# Design review: a minibinder against a Verrucomicrobiota sigma subunit

A phenylalanine stood out at the site, set among alanine, valine and leucine side chains on an otherwise acidic helix. It belonged to the target, an RNA polymerase sigma subunit from Verrucomicrobiota, of which the sequence here may be one domain.

Target sequence: MSKNAALRPWYSDMDTPAEVNATGETFLRTLAEHERWLAGYVHSLVTRPADAEDILQECKIVLWKKFSTFQPGTHFRAWARTIALHQILNYRRAEQRRPWSTLEREFIEAVAAEIDRRSDHLDRRAEGLRACLRKLPEAHRAIVVWRYYEDCDIAAIAARSGRTEEAVYRLLSRIRVALNDCINRRLGSVAPA

Starting binder, 63 residues: MEEFIKRLERLRDGRPPEQFRGIYDVIIEFARKHPEALEPLEDFLKIPERMQRLYDAVFPDDR

Here is the predicted structure of the unmutated complex.
Amino acid sequence: MSKNAALRPWYSDMDTPAEVNATGETFLRTLAEHERWLAGYVHSLVTRPADAEDILQECKIVLWKKFSTFQPGTHFRAWARTIALHQILNYRRAEQRRPWSTLEREFIEAVAAEIDRRSDHLDRRAEGLRACLRKLPEAHRAIVVWRYYEDCDIAAIAARSGRTEEAVYRLLSRIRVALNDCINRRLGSVAPA
Amino acid sequence: MEEFIKRLERLRDGRPPEQFRGIYDVIIEFARKHPEALEPLEDFLKIPERMQRLYDAVFPDDR
Repeated sequence: MSKNAALRPWYSDMDTPAEVNATGETFLRTLAEHERWLAGYVHSLVTRPADAEDILQECKIVLWKKFSTFQPGTHFRAWARTIALHQILNYRRAEQRRPWSTLEREFIEAVAAEIDRRSDHLDRRAEGLRACLRKLPEAHRAIVVWRYYEDCDIAAIAARSGRTEEAVYRLLSRIRVALNDCINRRLGSVAPA
Repeated sequence: MEEFIKRLERLRDGRPPEQFRGIYDVIIEFARKHPEALEPLEDFLKIPERMQRLYDAVFPDDR
């Protein structure tokens, strides 16, 4: 222990200020190494993209709070998966208006296990799509969410946005091109026509 | 149930994102074993279905 931090009344769970900073750096480096996987895992199991982002943030907070219990030399991904799955199951239980069943838990756990089993096969387009959706102007992202995540037809989107159906159709076409271009720039190539 | 299975088979045989390869067979197996679970299965299916639909719309010439 550093003499500077020994036996102070406000002593934290960690030994010294320098050791707290080193633990924080180790955590951030470890999390950064696995963050793409963690984001993909959460987004694959949560219906609404905005809710998935919130759960991902909560997962990171819980991971930090519990990092002192993580056993060095064990697999960080397996440990983080257990924590993330717990957060996802809590979210899905809270979203339902009916009693949570054991069968629903078993189903989600089985699907989550299959998703994790395949996580070594990086899906760069799916990751890029999530990132590029966040970069859209809010009005454009809302139209994409209505069309593809809420199953609104063009007429309903036109009514909600105060646009004509033709304007919505053309805007969706331009947004799809912009997403394609954004994703391909992230991948280092331009898709052929 | 029959319509549900056909819907899953179309998604499996389409262009699923890599992390969803294999989940459709898991869902089909679970649905056959537990037909009473159809409602939560349909709700979950929205995740891969929506991602795959948007993905296909963004990459229409991917074949």

The binder's second and third helices met that residue, target Phe107, while its C-terminal end reached target Tyr148, Tyr149 and Ile183. Each variant was made from the baseline, the best design up to that point. All structures and binding effects were computed rather than measured, and may be mistaken.

## E18G + A57S + F59Y

Binder Glu18 formed a salt bridge with target Arg118, Ala57 rested on target Tyr148, and Phe59 lay against target Arg125, Asn180 and Ile183. The variant scored far below the starting design. It had no reliable bound pose, so the cause was uncertain: a lost charge pair and added hydroxyls at packing sites were both candidates.

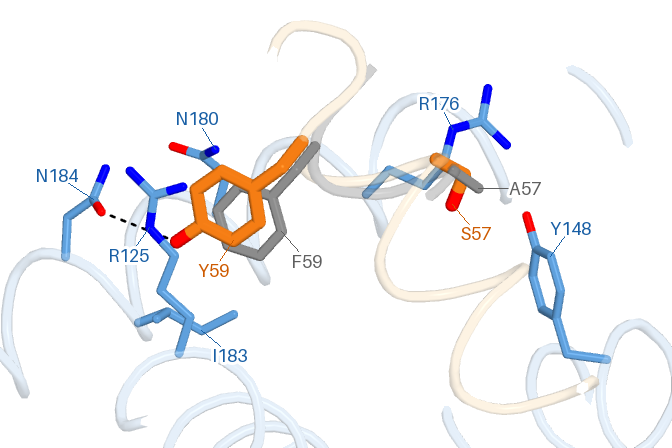
F59Y and A57S near target Arg125, Tyr148 and Ile183, with old side chains gray, new ones orange and target residues blue. The close-ups each come from a single predicted structure, whose polar contacts are dashed; the discussion ignores those that don't recur across predictions.

## P17H + G22N + R53I

Binder Pro17 and Gly22 only grazed the target, whereas Arg53 touched target Tyr148 and paired with target Asp151. By the model, this combination was far less likely to bind. It could not be placed with confidence, and altered backbone preferences at 17 and 22 may have mattered as much as the lost charge.

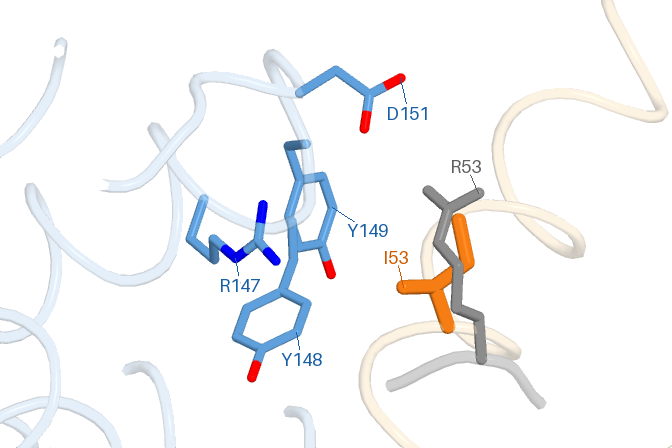
R53I beside target Arg147, Tyr148 and Asp151.

## R21Y + R50A + D62E

Binder Arg21 sat near the like charge of target Arg118, and Asp62 paired with target Arg125. Binder Arg50 hydrogen-bonded to the backbone of target Tyr149 and bridged to target Asp151. Replacing them gave a score far below the baseline and no dependable pose. Alanine could make neither polar contact of Arg50, a plausible but unisolated cause.

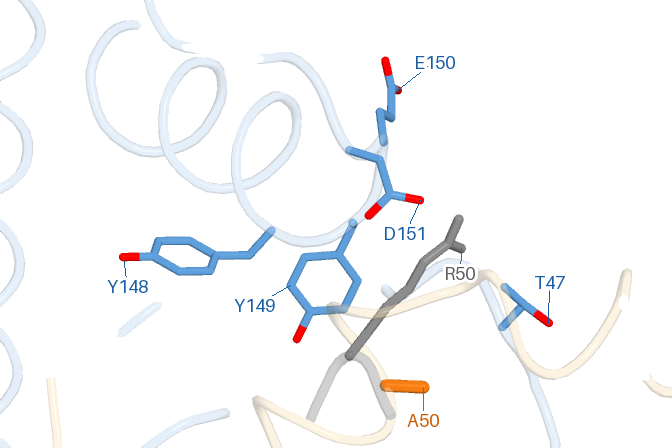
R50A laid onto the baseline pose, near target Tyr149 and Asp151.

## E39L + A57G + F59Q

Binder Glu39 had no steady partner, while Ala57 met target Tyr148 and Phe59 met target Arg125 and Ile183. This variant also scored far below the baseline. Its position was unresolved; glycine may have loosened the helix, and glutamine probably offered less nonpolar surface than the ring.

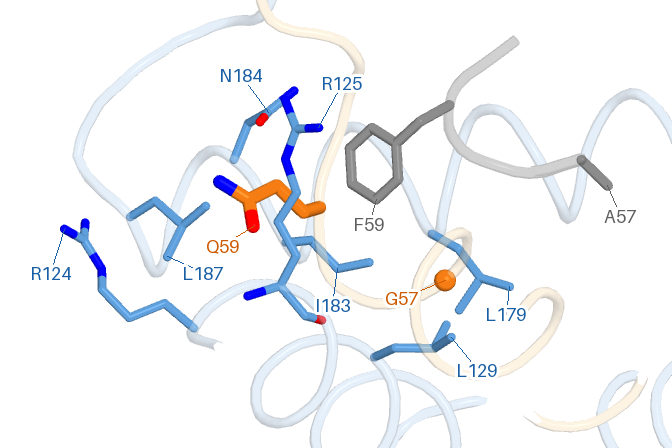
F59Q and A57G overlaid on the baseline pose, with target Arg125, Leu129 and Ile183.

## E39Q + L41F + I47K

Binder Leu41 touched target Phe107, Ile47 lay along target Ser44 through Thr47, and Glu39 was free of steady contacts. The model rated binding far less likely and settled on no trustworthy pose. Crowding at 41 or a charge at a packed position 47 could have been responsible.

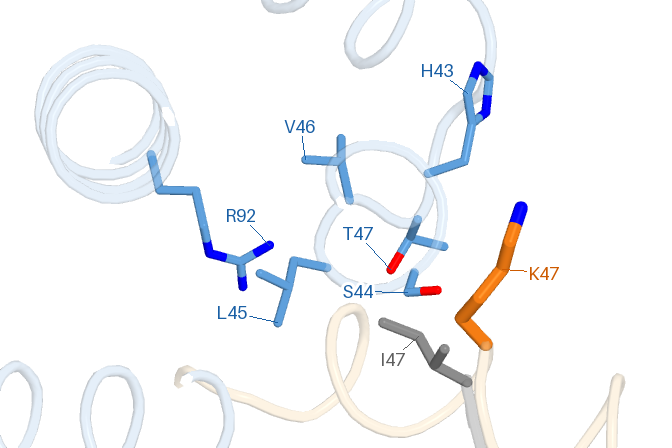
I47K beside target His43 through Thr47 and Arg92.

## F30V + L41Y + I47T

Binder Phe30 covered target Leu103, Glu106 and Phe107; Leu41 also met that ring, and Ile47 lay by target Leu45. The score fell far below the baseline, which remained the starting design. No firm pose emerged, but shrinking one hydrophobic side chain and making the others more polar plausibly eroded the packing.

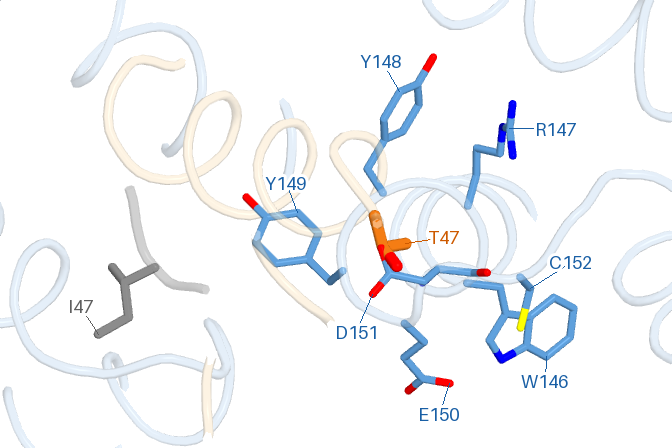
I47T superposed on the baseline pose, with target Tyr148, Tyr149 and Glu150.

## Q19E + A57E

Binder Gln19 hydrogen-bonded to target Ser44, and Ala57 leaned on target Tyr148. The variant scored far above the baseline, and both replacements were carried forward.

Binder Glu19 now touched target Leu122 and hydrogen-bonded to the backbone of target Asp123. Binder Glu57 kept the contact with target Tyr148, added a hydrogen bond to it and formed a salt bridge with target Arg176. These polar anchors may have steadied the complex, though neither replacement was tested alone.

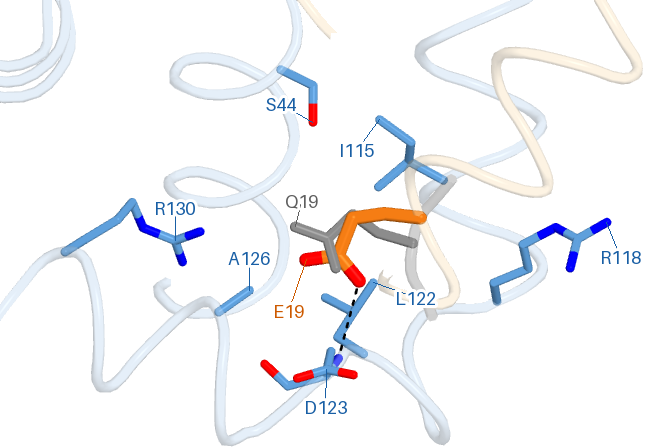
Q19E with target Ser44, Leu122 and Asp123.

## E18R + F30R + F44L

In the new baseline, binder Glu18 paired with target Arg118, Phe30 touched target Glu106 and Phe107, and Phe44 touched target Leu45 and Phe107. By the model, the variant was far less likely to bind.

Binder Arg18 had no steady contact, Arg30 met target Ala110, and Leu44 met target Leu45 and Val111. Neither 30 nor 44 still reached target Phe107, which probably hurt, as the lost salt bridge at 18 may have.

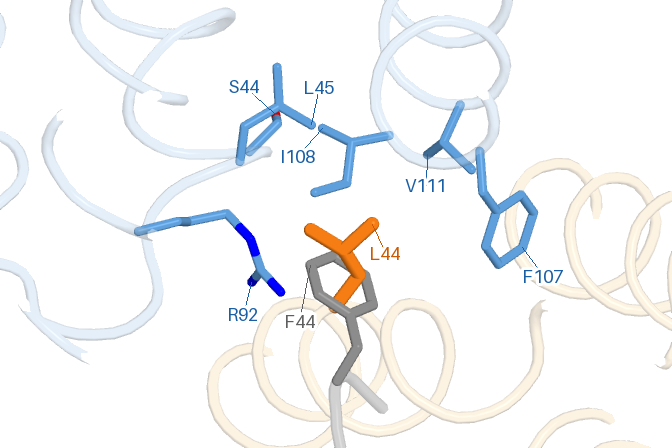
F44L among target Leu45, Phe107 and Val111.

## V26K + F44H + R50K

Binder Val26 nestled among target Phe107, Ala110, Val111 and Glu114. Binder Phe44 also met that ring, and Arg50 paired with target Asp151. Together the replacements scored far below the baseline, leaving the pose uncertain. Lysine at 26 and histidine at 44 were probably too polar for this largely hydrophobic patch.

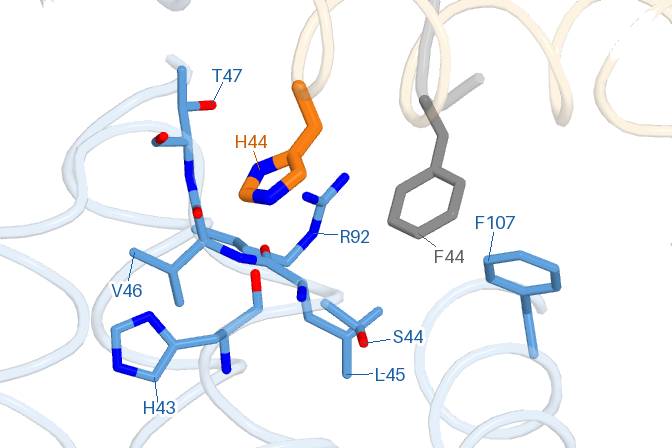
F44H laid onto the baseline pose, near target Leu45 and Phe107.

## D25S + M51K + R53E

Binder Asp25 paired with target Arg118 but lay near the like charge of target Glu114. Binder Met51 touched target His43 and Tyr149, and Arg53 rested on target Tyr148 close to the positive target Arg147. The variant scored above the baseline and took its place.

Binder Ser25 made no steady contact, while Lys51 hydrogen-bonded to the backbone of target His43, Val46 and Thr47. Binder Glu53 stayed on target Tyr148 and bridged to target Arg147. Relief of repulsion was a reasonable explanation, but the contributions could not be separated.

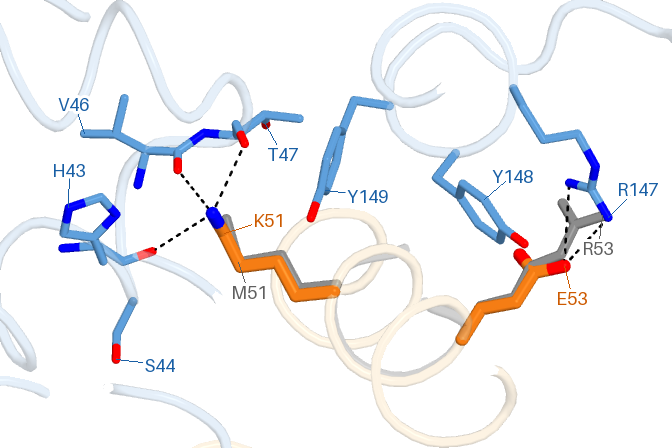
M51K and R53E with target His43, Thr47, Arg147 and Tyr148.

## V26W + F59N + R63D

Binder Val26 still sat against target Ala110 and Val111, Phe59 touched target Arg125 and Ile183, and Arg63 had no steady partner. Modelled binding became far less likely, and no convincing pose was found. Tryptophan may have been too large for the valine's place, and asparagine too polar for the phenylalanine's.

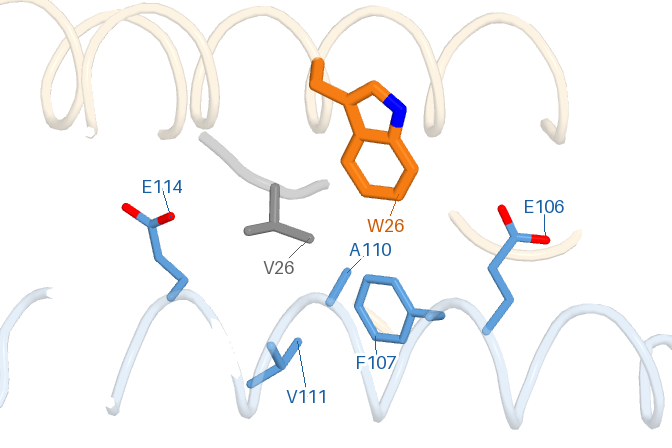
V26W overlaid on the baseline pose, against target Phe107, Ala110, Val111 and Glu114.

## R50N + Y55V + V58D

Binder Arg50 bridged to target Asp151, Tyr55 touched target Asp123, Arg125 and Ala126, and Val58 lay on target Arg176, Leu179 and Asn180. The result scored far below the baseline and lacked a reliable pose. Possible costs included the lost salt bridge, the missing ring and a carboxylate beside target Leu179.

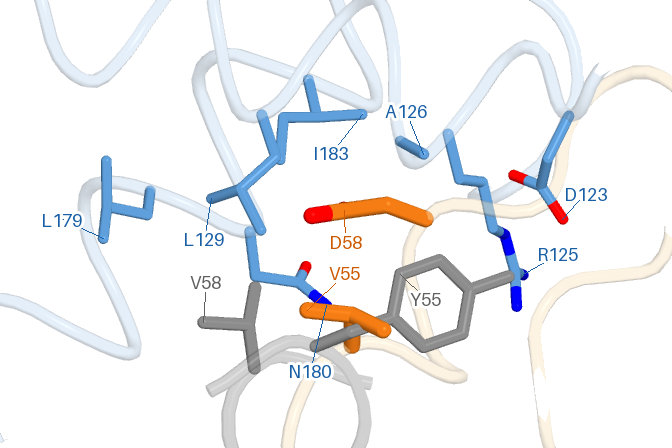
V58D and Y55V superposed on the baseline pose, with target Asp123, Arg125, Leu179 and Asn180.

## R21A + P40S + F59Y

Binder Arg21 brushed target Arg118, Pro40 rested on target Trp100, and Phe59 met target Arg125 and Ile183. By the model, this variant was far less likely to bind.

The new residues kept those partners, and Tyr59 even added hydrogen bonds to the backbone of target Arg125 and Leu129. Binder Pro17 and Glu18 lost some packing, but the contacts at the replaced positions did not explain the drop.

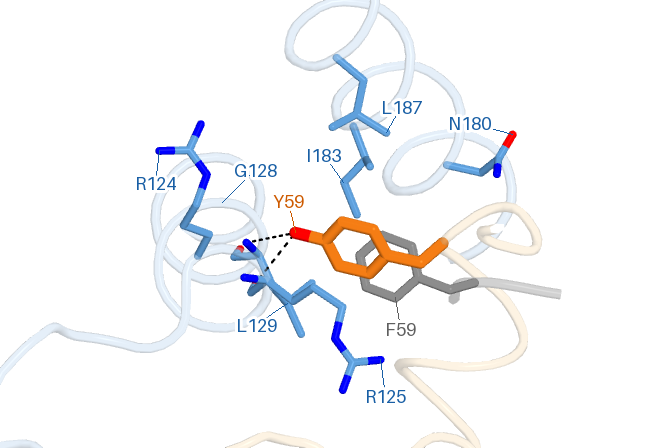
F59Y beside target Arg125, Leu129 and Ile183.

## E18R + E57Q

Binder Glu18 and Glu57 formed salt bridges with target Arg118 and Arg176, respectively. The variant scored below the baseline. Binder Arg18 hydrogen-bonded to the backbone of target His121, and Gln57 kept the hydrogen bond to target Tyr148. Both bridges were gone, suggesting a poorer charge match at one or both positions.

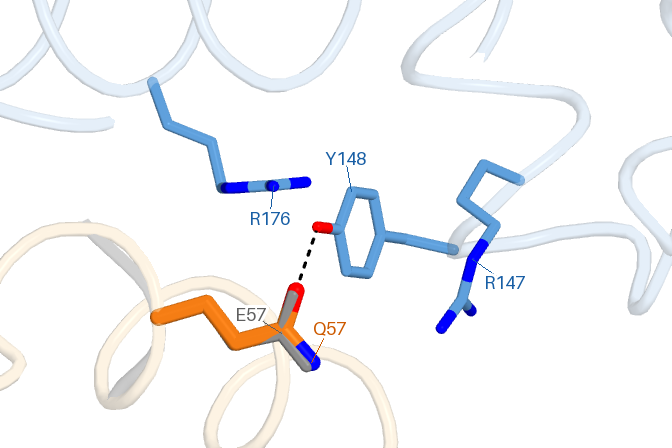
E57Q with target Arg147, Tyr148 and Arg176.

## E53V + L54Q + F59L

Binder Glu53 paired with target Arg147, Leu54 sat among target Leu129, Leu133, Tyr148 and Tyr149, and Phe59 touched target Arg125 and Ile183. The score dropped far below the baseline, with no secure placement. A polar amide in the leucine's hydrophobic surroundings was one likely cost, alongside the lost acid and ring.

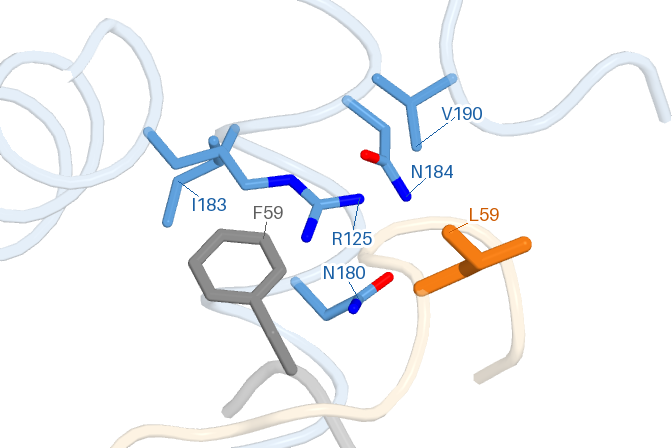
F59L laid onto the baseline pose, near target Arg125, Asn180 and Ile183.

## V26I + K33L + E57S

Binder Val26 fitted against target Ala110 and Val111, while Lys33 and Glu57 bridged to target Glu106 and Arg176. The model judged binding far less likely and gave no dependable pose. Even isoleucine may have crowded position 26, although both salt bridges were removed at the same time.

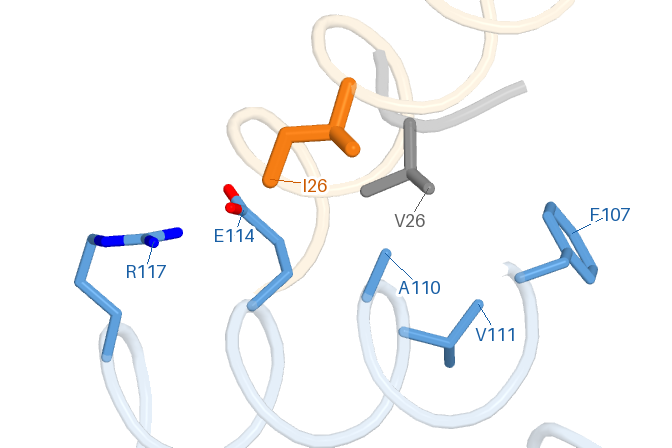
V26I overlaid on the baseline pose, with target Phe107, Ala110 and Val111.

## P40L + P48V + E57A

Binder Pro40 touched target Trp100, Pro48 had no steady contact, and Glu57 engaged target Tyr148 and Arg176. The variant scored above the baseline, and its replacements were kept.

The pose shifted. Binder Leu40 reached target Glu104 and Phe107, Val48 still lacked a steady partner, and Ala57 touched target Arg176 without a salt bridge. Binder Glu19 gained one with target Arg125. Added hydrophobic packing and the removal of prolines from the third helix may have outweighed the loss of the acid at 57.

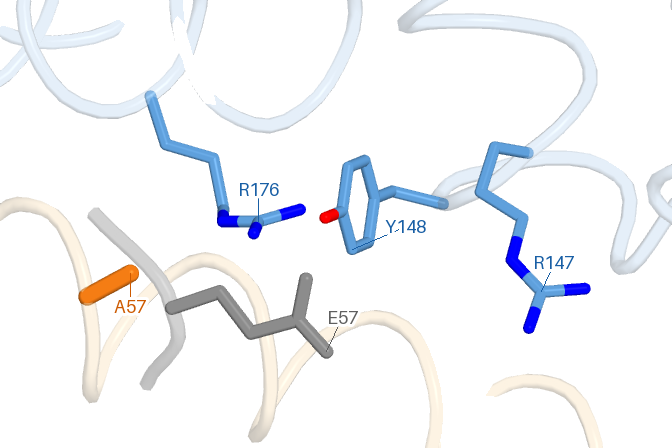
E57A beside target Arg147, Tyr148 and Arg176.

## Q19E + D25S + P40L + P48V + M51K + R53E

That last variant was the best overall and scored far above the start, with a confidently predicted interface. Position 57 had returned to its original alanine.

Final binder: MEEFIKRLERLRDGRPPEEFRGIYSVIIEFARKHPEALELLEDFLKIVERKQELYDAVFPDDR

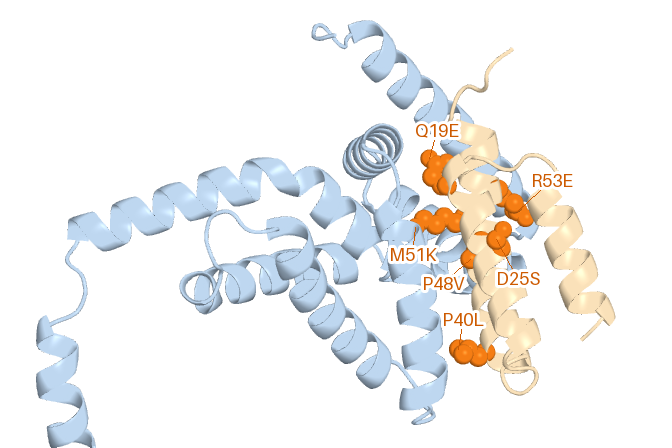
The final complex, with the target pale blue, the binder pale orange and side chains that differ from the start as orange spheres.

## What the predictions favored

The predictions favored hydrophobic cover for target Phe107, supplied by binder Ile27, Phe30, Leu40, Leu41 and Phe44, with a compact Val26 against target Ala110 and Val111. A second group, binder Leu54, Tyr55, Val58 and Phe59, covered target Leu129, Tyr148, Tyr149, Leu179 and Ile183. Every variant that replaced binder Val26, Phe30, Phe44 or Phe59 scored far lower, though always with other replacements present.

Around these patches, the favored designs carried acids at binder 18, 19 and 53, near target arginines, and kept Arg50 opposite target Asp151. Individual polar contacts depended on the pose: the salt bridges at 18, 53 and 57 and the hydrogen bonds of Lys51 were all absent from the final complex.

The predictions argued against polar or charged replacements in either hydrophobic group, extra bulk at 26 or 41, a positive charge at 18, and giving up Ile47 or Arg50. They favored preserving the packing while matching charges at its edges.